# Fitting a nanobody to a DUF4259 protein

How do you grip a surface where greasy and polar groups sit side by side? This site on a DUF4259 domain-containing protein from Actinomycetes mixes tryptophan, leucine and valine with histidines, acids and exposed backbone. A binder has to cover the hydrophobic parts while compensating any polar groups it cuts off from water.

Target sequence: MNTPMEATRSAVAQVWQGVLDGTISRDEAHRWAAPWVEGDSGVEDPMTNSGLQHLHGFDLVWVDDARTTVRHGGGGLPAHTRTDVQQAFAAWRTACDSYDADPAGYLRRVKAAALAALSEESR

Starting nanobody: QVQLQESGGGLVQAGGSLRLSCAASEHILRILLMGWFRQAPGKEREFVAAIFWLTGNKYYADSVKGRFTISRDNAKRTQYLQMSSLKPEDTAVYYCAATNEAGNLRDEKDYKYWGQGTQVTVSS

In silico complex, binder last:
Amino acid sequence: MNTPMEATRSAVAQVWQGVLDGTISRDEAHRWAAPWVEGDSGVEDPMTNSGLQHLHGFDLVWVDDARTTVRHGGGGLPAHTRTDVQQAFAAWRTACDSYDADPAGYLRRVKAAALAALSEESR
Amino acid sequence: QVQLQESGGGLVQAGGSLRLSCAASEHILRILLMGWFRQAPGKEREFVAAIFWLTGNKYYADSVKGRFTISRDNAKRTQYLQMSSLKPEDTAVYYCAATNEAGNLRDEKDYKYWGQGTQVTVSS
Repeated sequence: MNTPMEATRSAVAQVWQGVLDGTISRDEAHRWAAPWVEGDSGVEDPMTNSGLQHLHGFDLVWVDDARTTVRHGGGGLPAHTRTDVQQAFAAWRTACDSYDADPAGYLRRVKAAALAALSEESR
Repeated sequence: QVQLQESGGGLVQAGGSLRLSCAASEHILRILLMGWFRQAPGKEREFVAAIFWLTGNKYYADSVKGRFTISRDNAKRTQYLQMSSLKPEDTAVYYCAATNEAGNLRDEKDYKYWGQGTQVTVSS
């Protein structure tokens, strides 16, 4: 399966499904996402950015048997199981639905720190 | 400005509970790991817990396993440390930490962003 040329919601979903199906390796998904995650994204949709960050990280492997240290790619025990990847996909789709239903509400939750600061005066 | 902001510290009796929170600035765009470290007076800062931001997988220091629970809410960009069955030896300043780089999740030197810390005091 070829990876998409553009970073869109549908492209993220396609690559993620490919990882779950075994048609796209985790290393391929990492490399596909890297230009947007590591560079100047240019992607405005926060759900697309969230998905890209997931795909960028699924290639993490444990370097050591004690599971203290991870690296991107190579041999080793994956830091994230297939079940982890599958559950994250379901959670991401739910987050997309929540964002689409109320984008302003989503943005308010992300920026709630200012409102919490007002309540701290009551100690 | 401040990129990680802790809250929830305080004074509590032994056996009690506290919940720490740490909000990450929206300018930290590539969170891979978040964690908590603590430093008691006269001691080195030590690892407490870490969470992979993307999957929610959690890791704990042996001294807190079974008593502390780390969690996160991606929509709020906030991690939490629920501390239960608190002991006087848990007294410390607790620091929120985050990184966007792969590395040793238990090593403070591999965390790029740090909060200012919140005091937790457990009285006997």

All structures and binding effects here are computed, with none measured. Residues are numbered sequentially along each chain, not by an antibody scheme. Mutations are always in the binder, whose binding loops are CDR1, CDR2 and CDR3. Each design is compared with the baseline, the best design up to that point.

## Design 1: L32Y/G103D

What happens with a tyrosine in CDR1 and an aspartate in CDR3?

Result: A large predicted loss. In the baseline, binder L32 rests on target L60, and binder G103 makes a backbone-to-backbone hydrogen bond with target V70. The variant cannot be placed reliably, so its contacts are unknown. Both mutations add bulk at contact points, and either could be responsible.

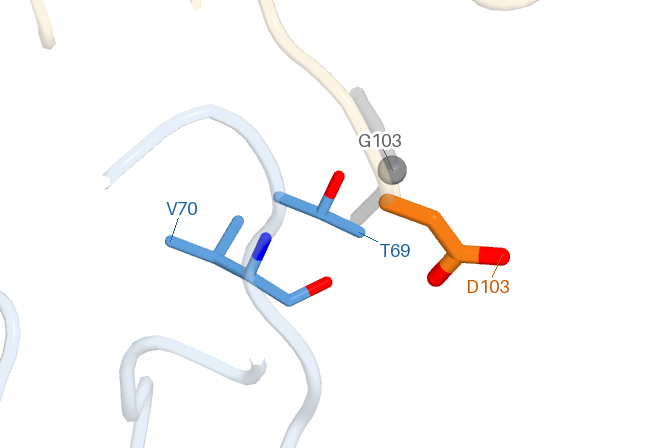
G103D overlaid on the baseline pose near target T69 and V70, with the old side chain gray, the new one orange and target residues blue. These views use one predicted model apiece and draw its polar contacts as dashes; some don't hold up in repeat predictions, and the text doesn't count them.

## Design 2: N104D

Does it matter if an amide in CDR3 becomes an acid?

Result: N104D is predicted to impair binding. Aspartate still touches target T68, but the nanobody shifts: its T55 leaves target D84, while its framework meets target L115 and L118. Since the side chain's shape hardly changes, the added charge or lost hydrogen-bond donor may be the cause.

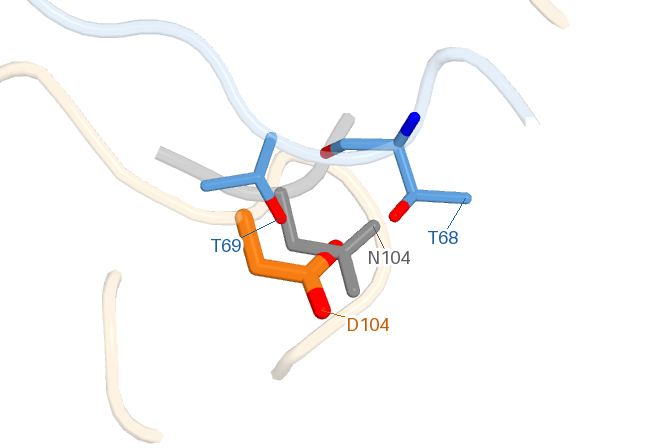
N104D beside target T68 and T69.

## Design 3: R30N

What does a short, neutral asparagine do in place of CDR1's arginine?

Result: Predicted binding is about the same. N30 keeps the arginine's contact with target V37, adds a hydrogen bond to that residue's backbone and reaches target Q53. Extra contacts do not automatically make a better design, and R30 stays.

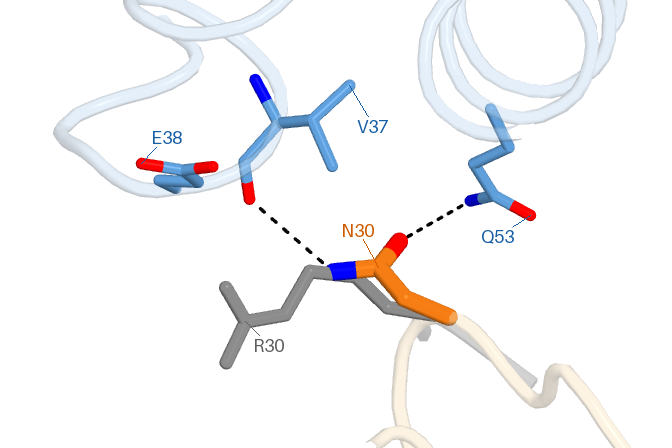
R30N with target V37, E38 and Q53.

## Design 4: L54K/N104Q

How does a lysine in CDR2 combine with a longer amide in CDR3?

Result: This design is far less likely to bind, by the model. Binder L54 originally lies against target Q53 and H54, with a backbone hydrogen bond to the latter, and binder N104 touches target T68. The variant sits differently, and neither new residue holds a steady contact. Their effects cannot be separated.

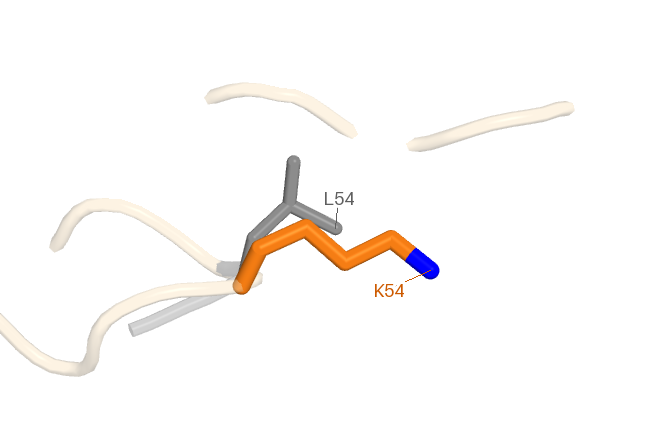
L54K, with the baseline binder overlaid on the variant's pose.

## Design 5: T55I

What if a CDR2 threonine trades its hydroxyl for more hydrocarbon?

Result: T55I is predicted to boost binding greatly, and it enters the baseline. Threonine touches target H80 and D84 and hydrogen-bonds to the histidine. Isoleucine gives up that bond but keeps both neighbors, and the pose adjusts. A plausible reading is that this spot, despite its polar residues, rewards a larger nonpolar surface more than a hydrogen bond that water could also supply.

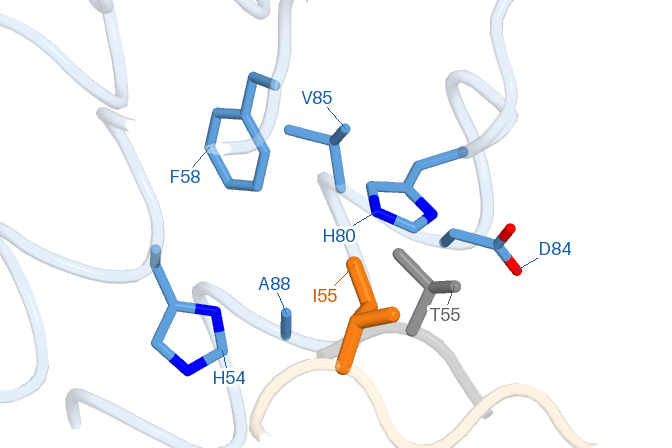
T55I among target H54, F58, H80, D84 and A88.

## Design 6: I55L/R106E

What comes of pairing leucine in CDR2 with a charge reversal in CDR3?

Result: The pair is predicted to diminish binding. L55 still meets target H80 and D84, and E106 meets target T68 as the arginine does. Nearby, binder N57 loses its hydrogen bond to target D84. Altered branching or the new negative charge could be at fault, but neither is tested alone.

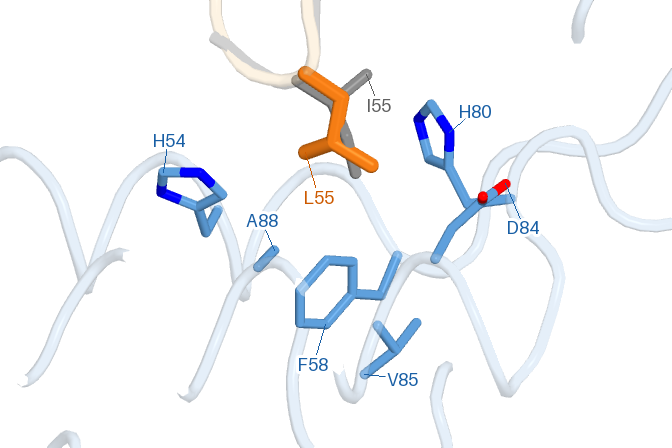
I55L among target H54, F58, H80, D84 and A88.

## Design 7: N104I

How does isoleucine fare at position 104 of CDR3?

Result: The predicted loss is large. In the current baseline, N104 lies against target T68 and T69, and with isoleucine the model finds no dependable arrangement. A branched hydrocarbon may be a poor match for these polar loop residues, or may disturb the shape of CDR3.

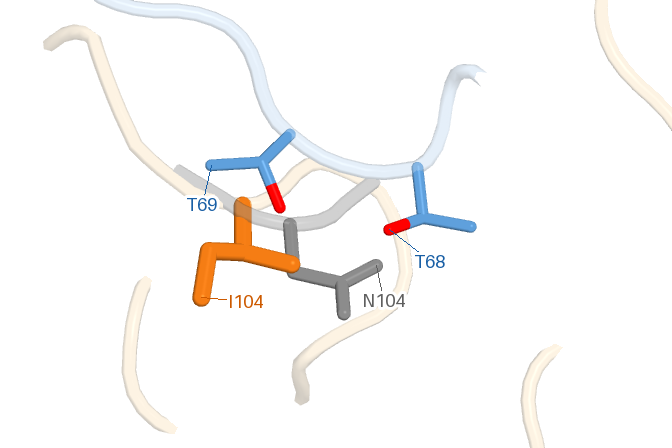
N104I beside target T68 and T69.

## Design 8: N104Y

And what about tyrosine, an aromatic ring with a polar tip?

Result: N104Y is predicted to impair binding severely. The complex becomes too uncertain to say what replaces the asparagine's contacts with target T68 and T69. A hydroxyl apparently cannot stand in for the compact amide, which suggests that size and geometry matter along with polarity.

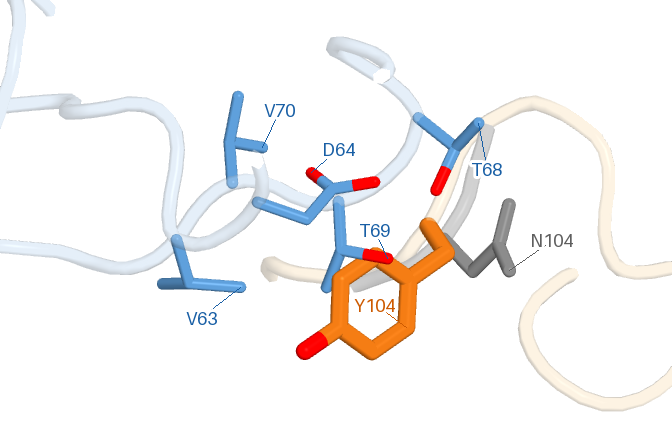
N104Y overlaid on the baseline pose near target D64, T68, T69 and V70.

## Design 9: I55M

Does a flexible methionine behave differently from isoleucine in CDR2?

Result: Predicted binding barely moves, so I55 stays. Methionine keeps target H80 and D84 and also touches target F58 and A88, consistent with a spot that suits nonpolar side chains. The bond from binder N57 to target D84 disappears again, so it is either dispensable or offset by the added packing.

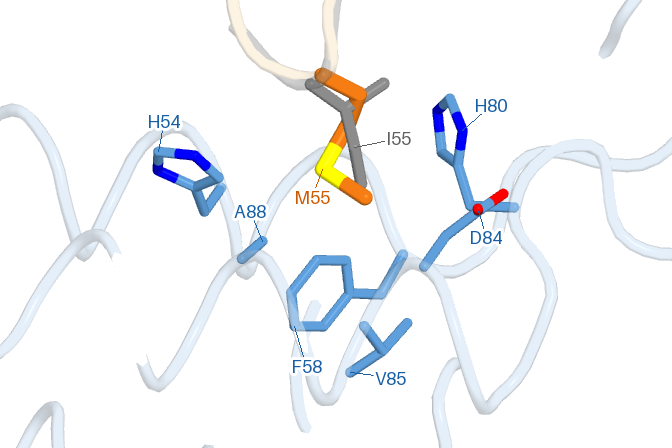
I55M among target H54, F58, H80, D84 and A88.

## Design 10: L54F/K58D

What do an aromatic ring and a charge reversal do together in CDR2?

Result: There is no clear predicted change, and neither mutation is kept. F54 retains target Q53 and H54, adding target S50 and a backbone hydrogen bond to H54. Binder K58 only grazes target A117, and D58 has no lasting partner. New framework contacts with target Y106 and A117 bring no net benefit.

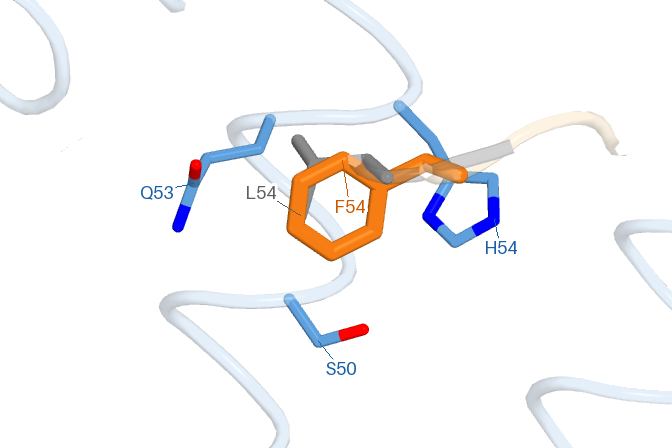
L54F with target S50, Q53 and H54.

## Design 11: R30K

Does it matter which side chain carries CDR1's positive charge?

Result: By the model, this design is about as likely to bind as the baseline. Lysine leans on target V37 just as arginine does, so the guanidinium group seems to offer nothing special. R30 remains.

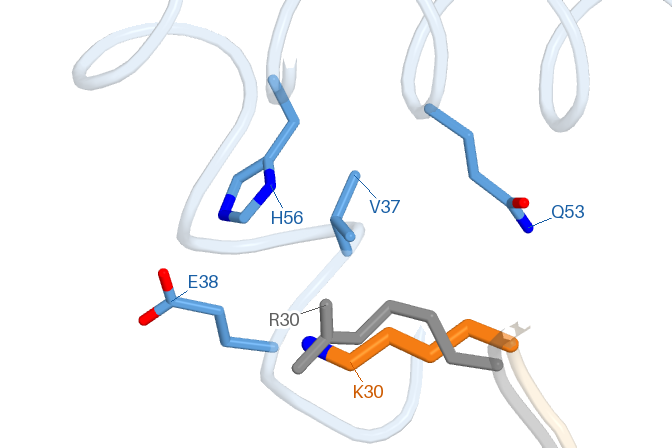
R30K with target V37, E38, Q53 and H56.

## Design 12: G103Q

What happens when the CDR3 glycine acquires a glutamine side chain?

Result: A predicted loss. Glycine's backbone hydrogen bond with target V70 is gone, and Q103 merely brushes target T68, T69 and V70. Binder L32 also loses target L60, and binder R106 loses target T68. Glycine probably allows a close approach or backbone turn that larger residues hinder, which would also fit Design 1.

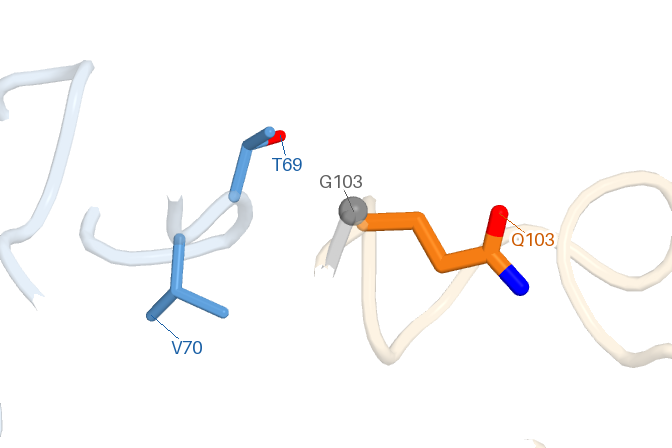
G103Q beside target T69 and V70.

## Design 13: A102L

How does the neighboring CDR3 position respond when alanine grows into leucine?

Result: A102L is predicted to diminish binding. Alanine sits on target V70 and R71, whereas leucine sits further along the strand, on R71 and H72. Binder N104 gains a hydrogen bond to target T68 but leaves target T69, and binder L32 leaves target L60. The extra bulk seems to nudge the loops out of place.

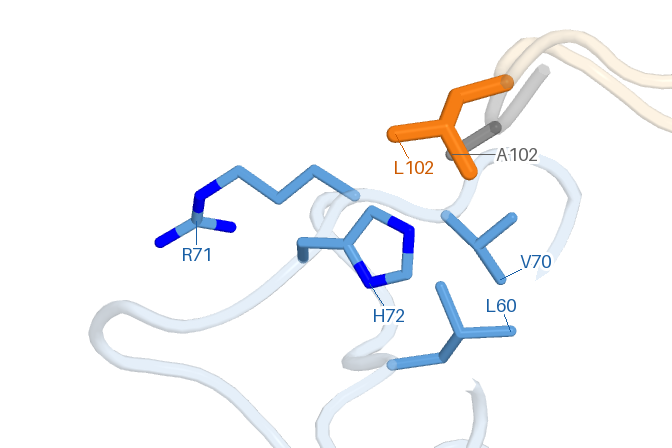
A102L with target L60, V70, R71 and H72.

## Design 14: L54M/K112D

What follows from methionine in CDR2 plus a charge reversal late in CDR3?

Result: The pair is predicted to improve binding, and both mutations join T55I in the baseline. M54 keeps the leucine's contacts with target Q53 and H54 and extends along the helix to S50. Position 112 has no stable target contact before or after, though its charge could influence loop shape or longer-range electrostatics. Neither mutation can be credited alone.

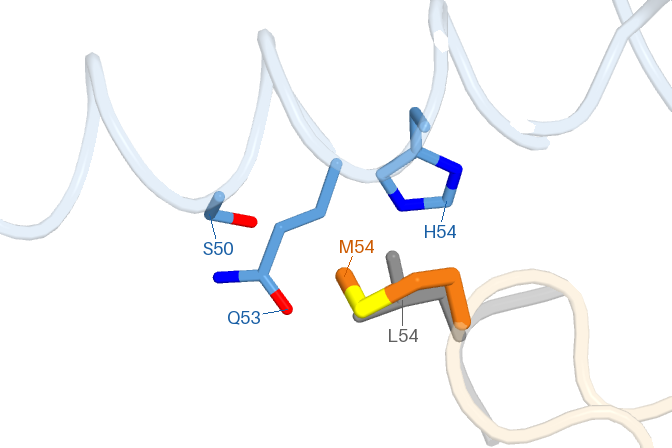
L54M with target S50, Q53 and H54.

## Design 15: L105T

What does a smaller, more polar threonine do in place of the CDR3 leucine?

Result: The nanobody is much less likely to bind, by the model. The backbone hydrogen bond with target T68 survives, but the leucine's packing against target W62 is lost. Binder F52 also lets go of target L60 and H80, and binder M54 of target S50. New CDR1 contacts do not compensate, suggesting that leucine against tryptophan anchors the wider interface.

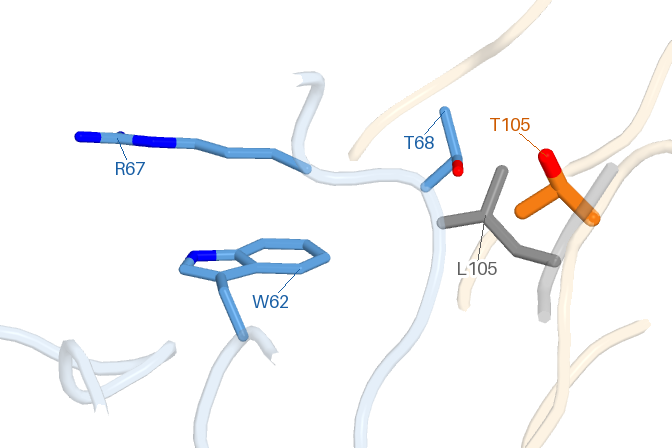
L105T with target W62, R67 and T68.

## Design 16: R30L

What if CDR1's arginine gives way to a plain hydrocarbon?

Result: Predicted binding is essentially unchanged, and the baseline stands. Leucine takes over the contact with target V37. Charged, polar and nonpolar residues all manage this, so the positive charge appears unimportant.

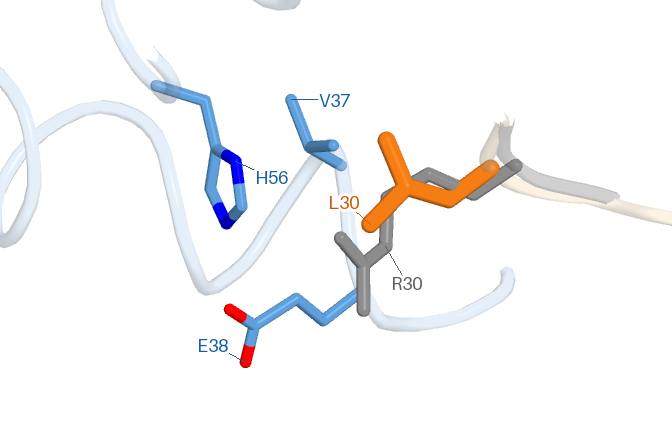
R30L with target V37, E38 and H56.

## Design 17: Y59G/N104L

How does removing a CDR2 ring combine with leucine in CDR3?

Result: Together they bring a large predicted loss. In the baseline, binder Y59 lies against target W62, and binder N104 against target T68 and T69. The variant has no trustworthy placement. Uncovering the tryptophan may hurt, but the other results at position 104 suggest that N104L could be enough by itself.

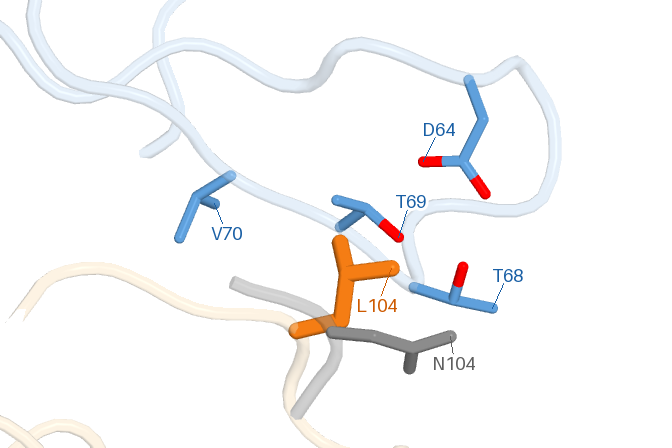
N104L overlaid on the baseline pose near target D64, T68, T69 and V70.

## Design 18: M54N

How does a short amide compare with methionine in CDR2?

Result: The two are about level in predicted binding, and M54 stays. Asparagine loses target S50 but keeps Q53 and H54, with a backbone hydrogen bond to the latter. Binder N57 also gains a hydrogen bond to target H80. Polar contacts may replace the lost packing, or reaching S50 may simply matter little.

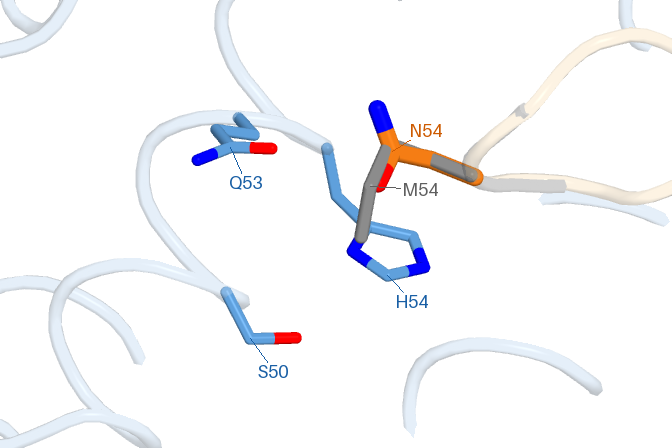
M54N with target S50, Q53 and H54.

## The final design: L54M/T55I/K112D

Design 14 is the best overall, with a large predicted gain over the starting nanobody.

Final sequence: QVQLQESGGGLVQAGGSLRLSCAASEHILRILLMGWFRQAPGKEREFVAAIFWMIGNKYYADSVKGRFTISRDNAKRTQYLQMSSLKPEDTAVYYCAATNEAGNLRDEKDYDYWGQGTQVTVSS

Its interface is modelled with confidence and extends beyond the loops. Binder framework residues R19, T69, S71, D73, Y80 and Q82 lie along the target helix bearing V110, K111, A114, L115 and L118, although no mutation tests their contribution.

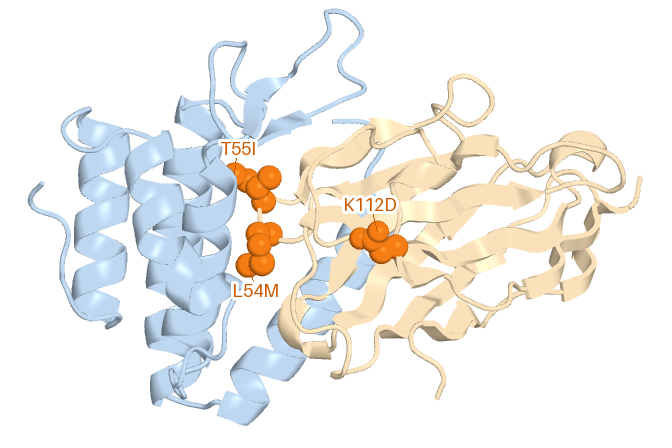
The final complex, with the target pale blue, the binder pale orange and the side chains of L54M, T55I and K112D as orange spheres.

## What this target wants

The predictions favor a compact CDR3 whose backbone bonds to target T68 and V70. That means a small alanine at binder position 102, glycine at 103, asparagine at 104, and leucine at 105 to cover target W62. They argue against added bulk at 102 or 103, a small polar residue at 105, and every replacement tried at 104, although glutamine and leucine appear there only in pairs.

In CDR2, the model prefers a sizable nonpolar side chain at 55, isoleucine or methionine, against target H80 and D84. Binder L32, F52 and Y59 cover the hydrophobic patch around target L60 and W62 and seem worth keeping, though none is mutated alone.

There is more freedom elsewhere. Binder position 54 accepts methionine or asparagine about equally, while lysine remains suspect, and position 30 tolerates everything tried. Across the site, the predictions reward a preserved CDR3 fit and well-placed hydrophobic packing more than simply adding contacts.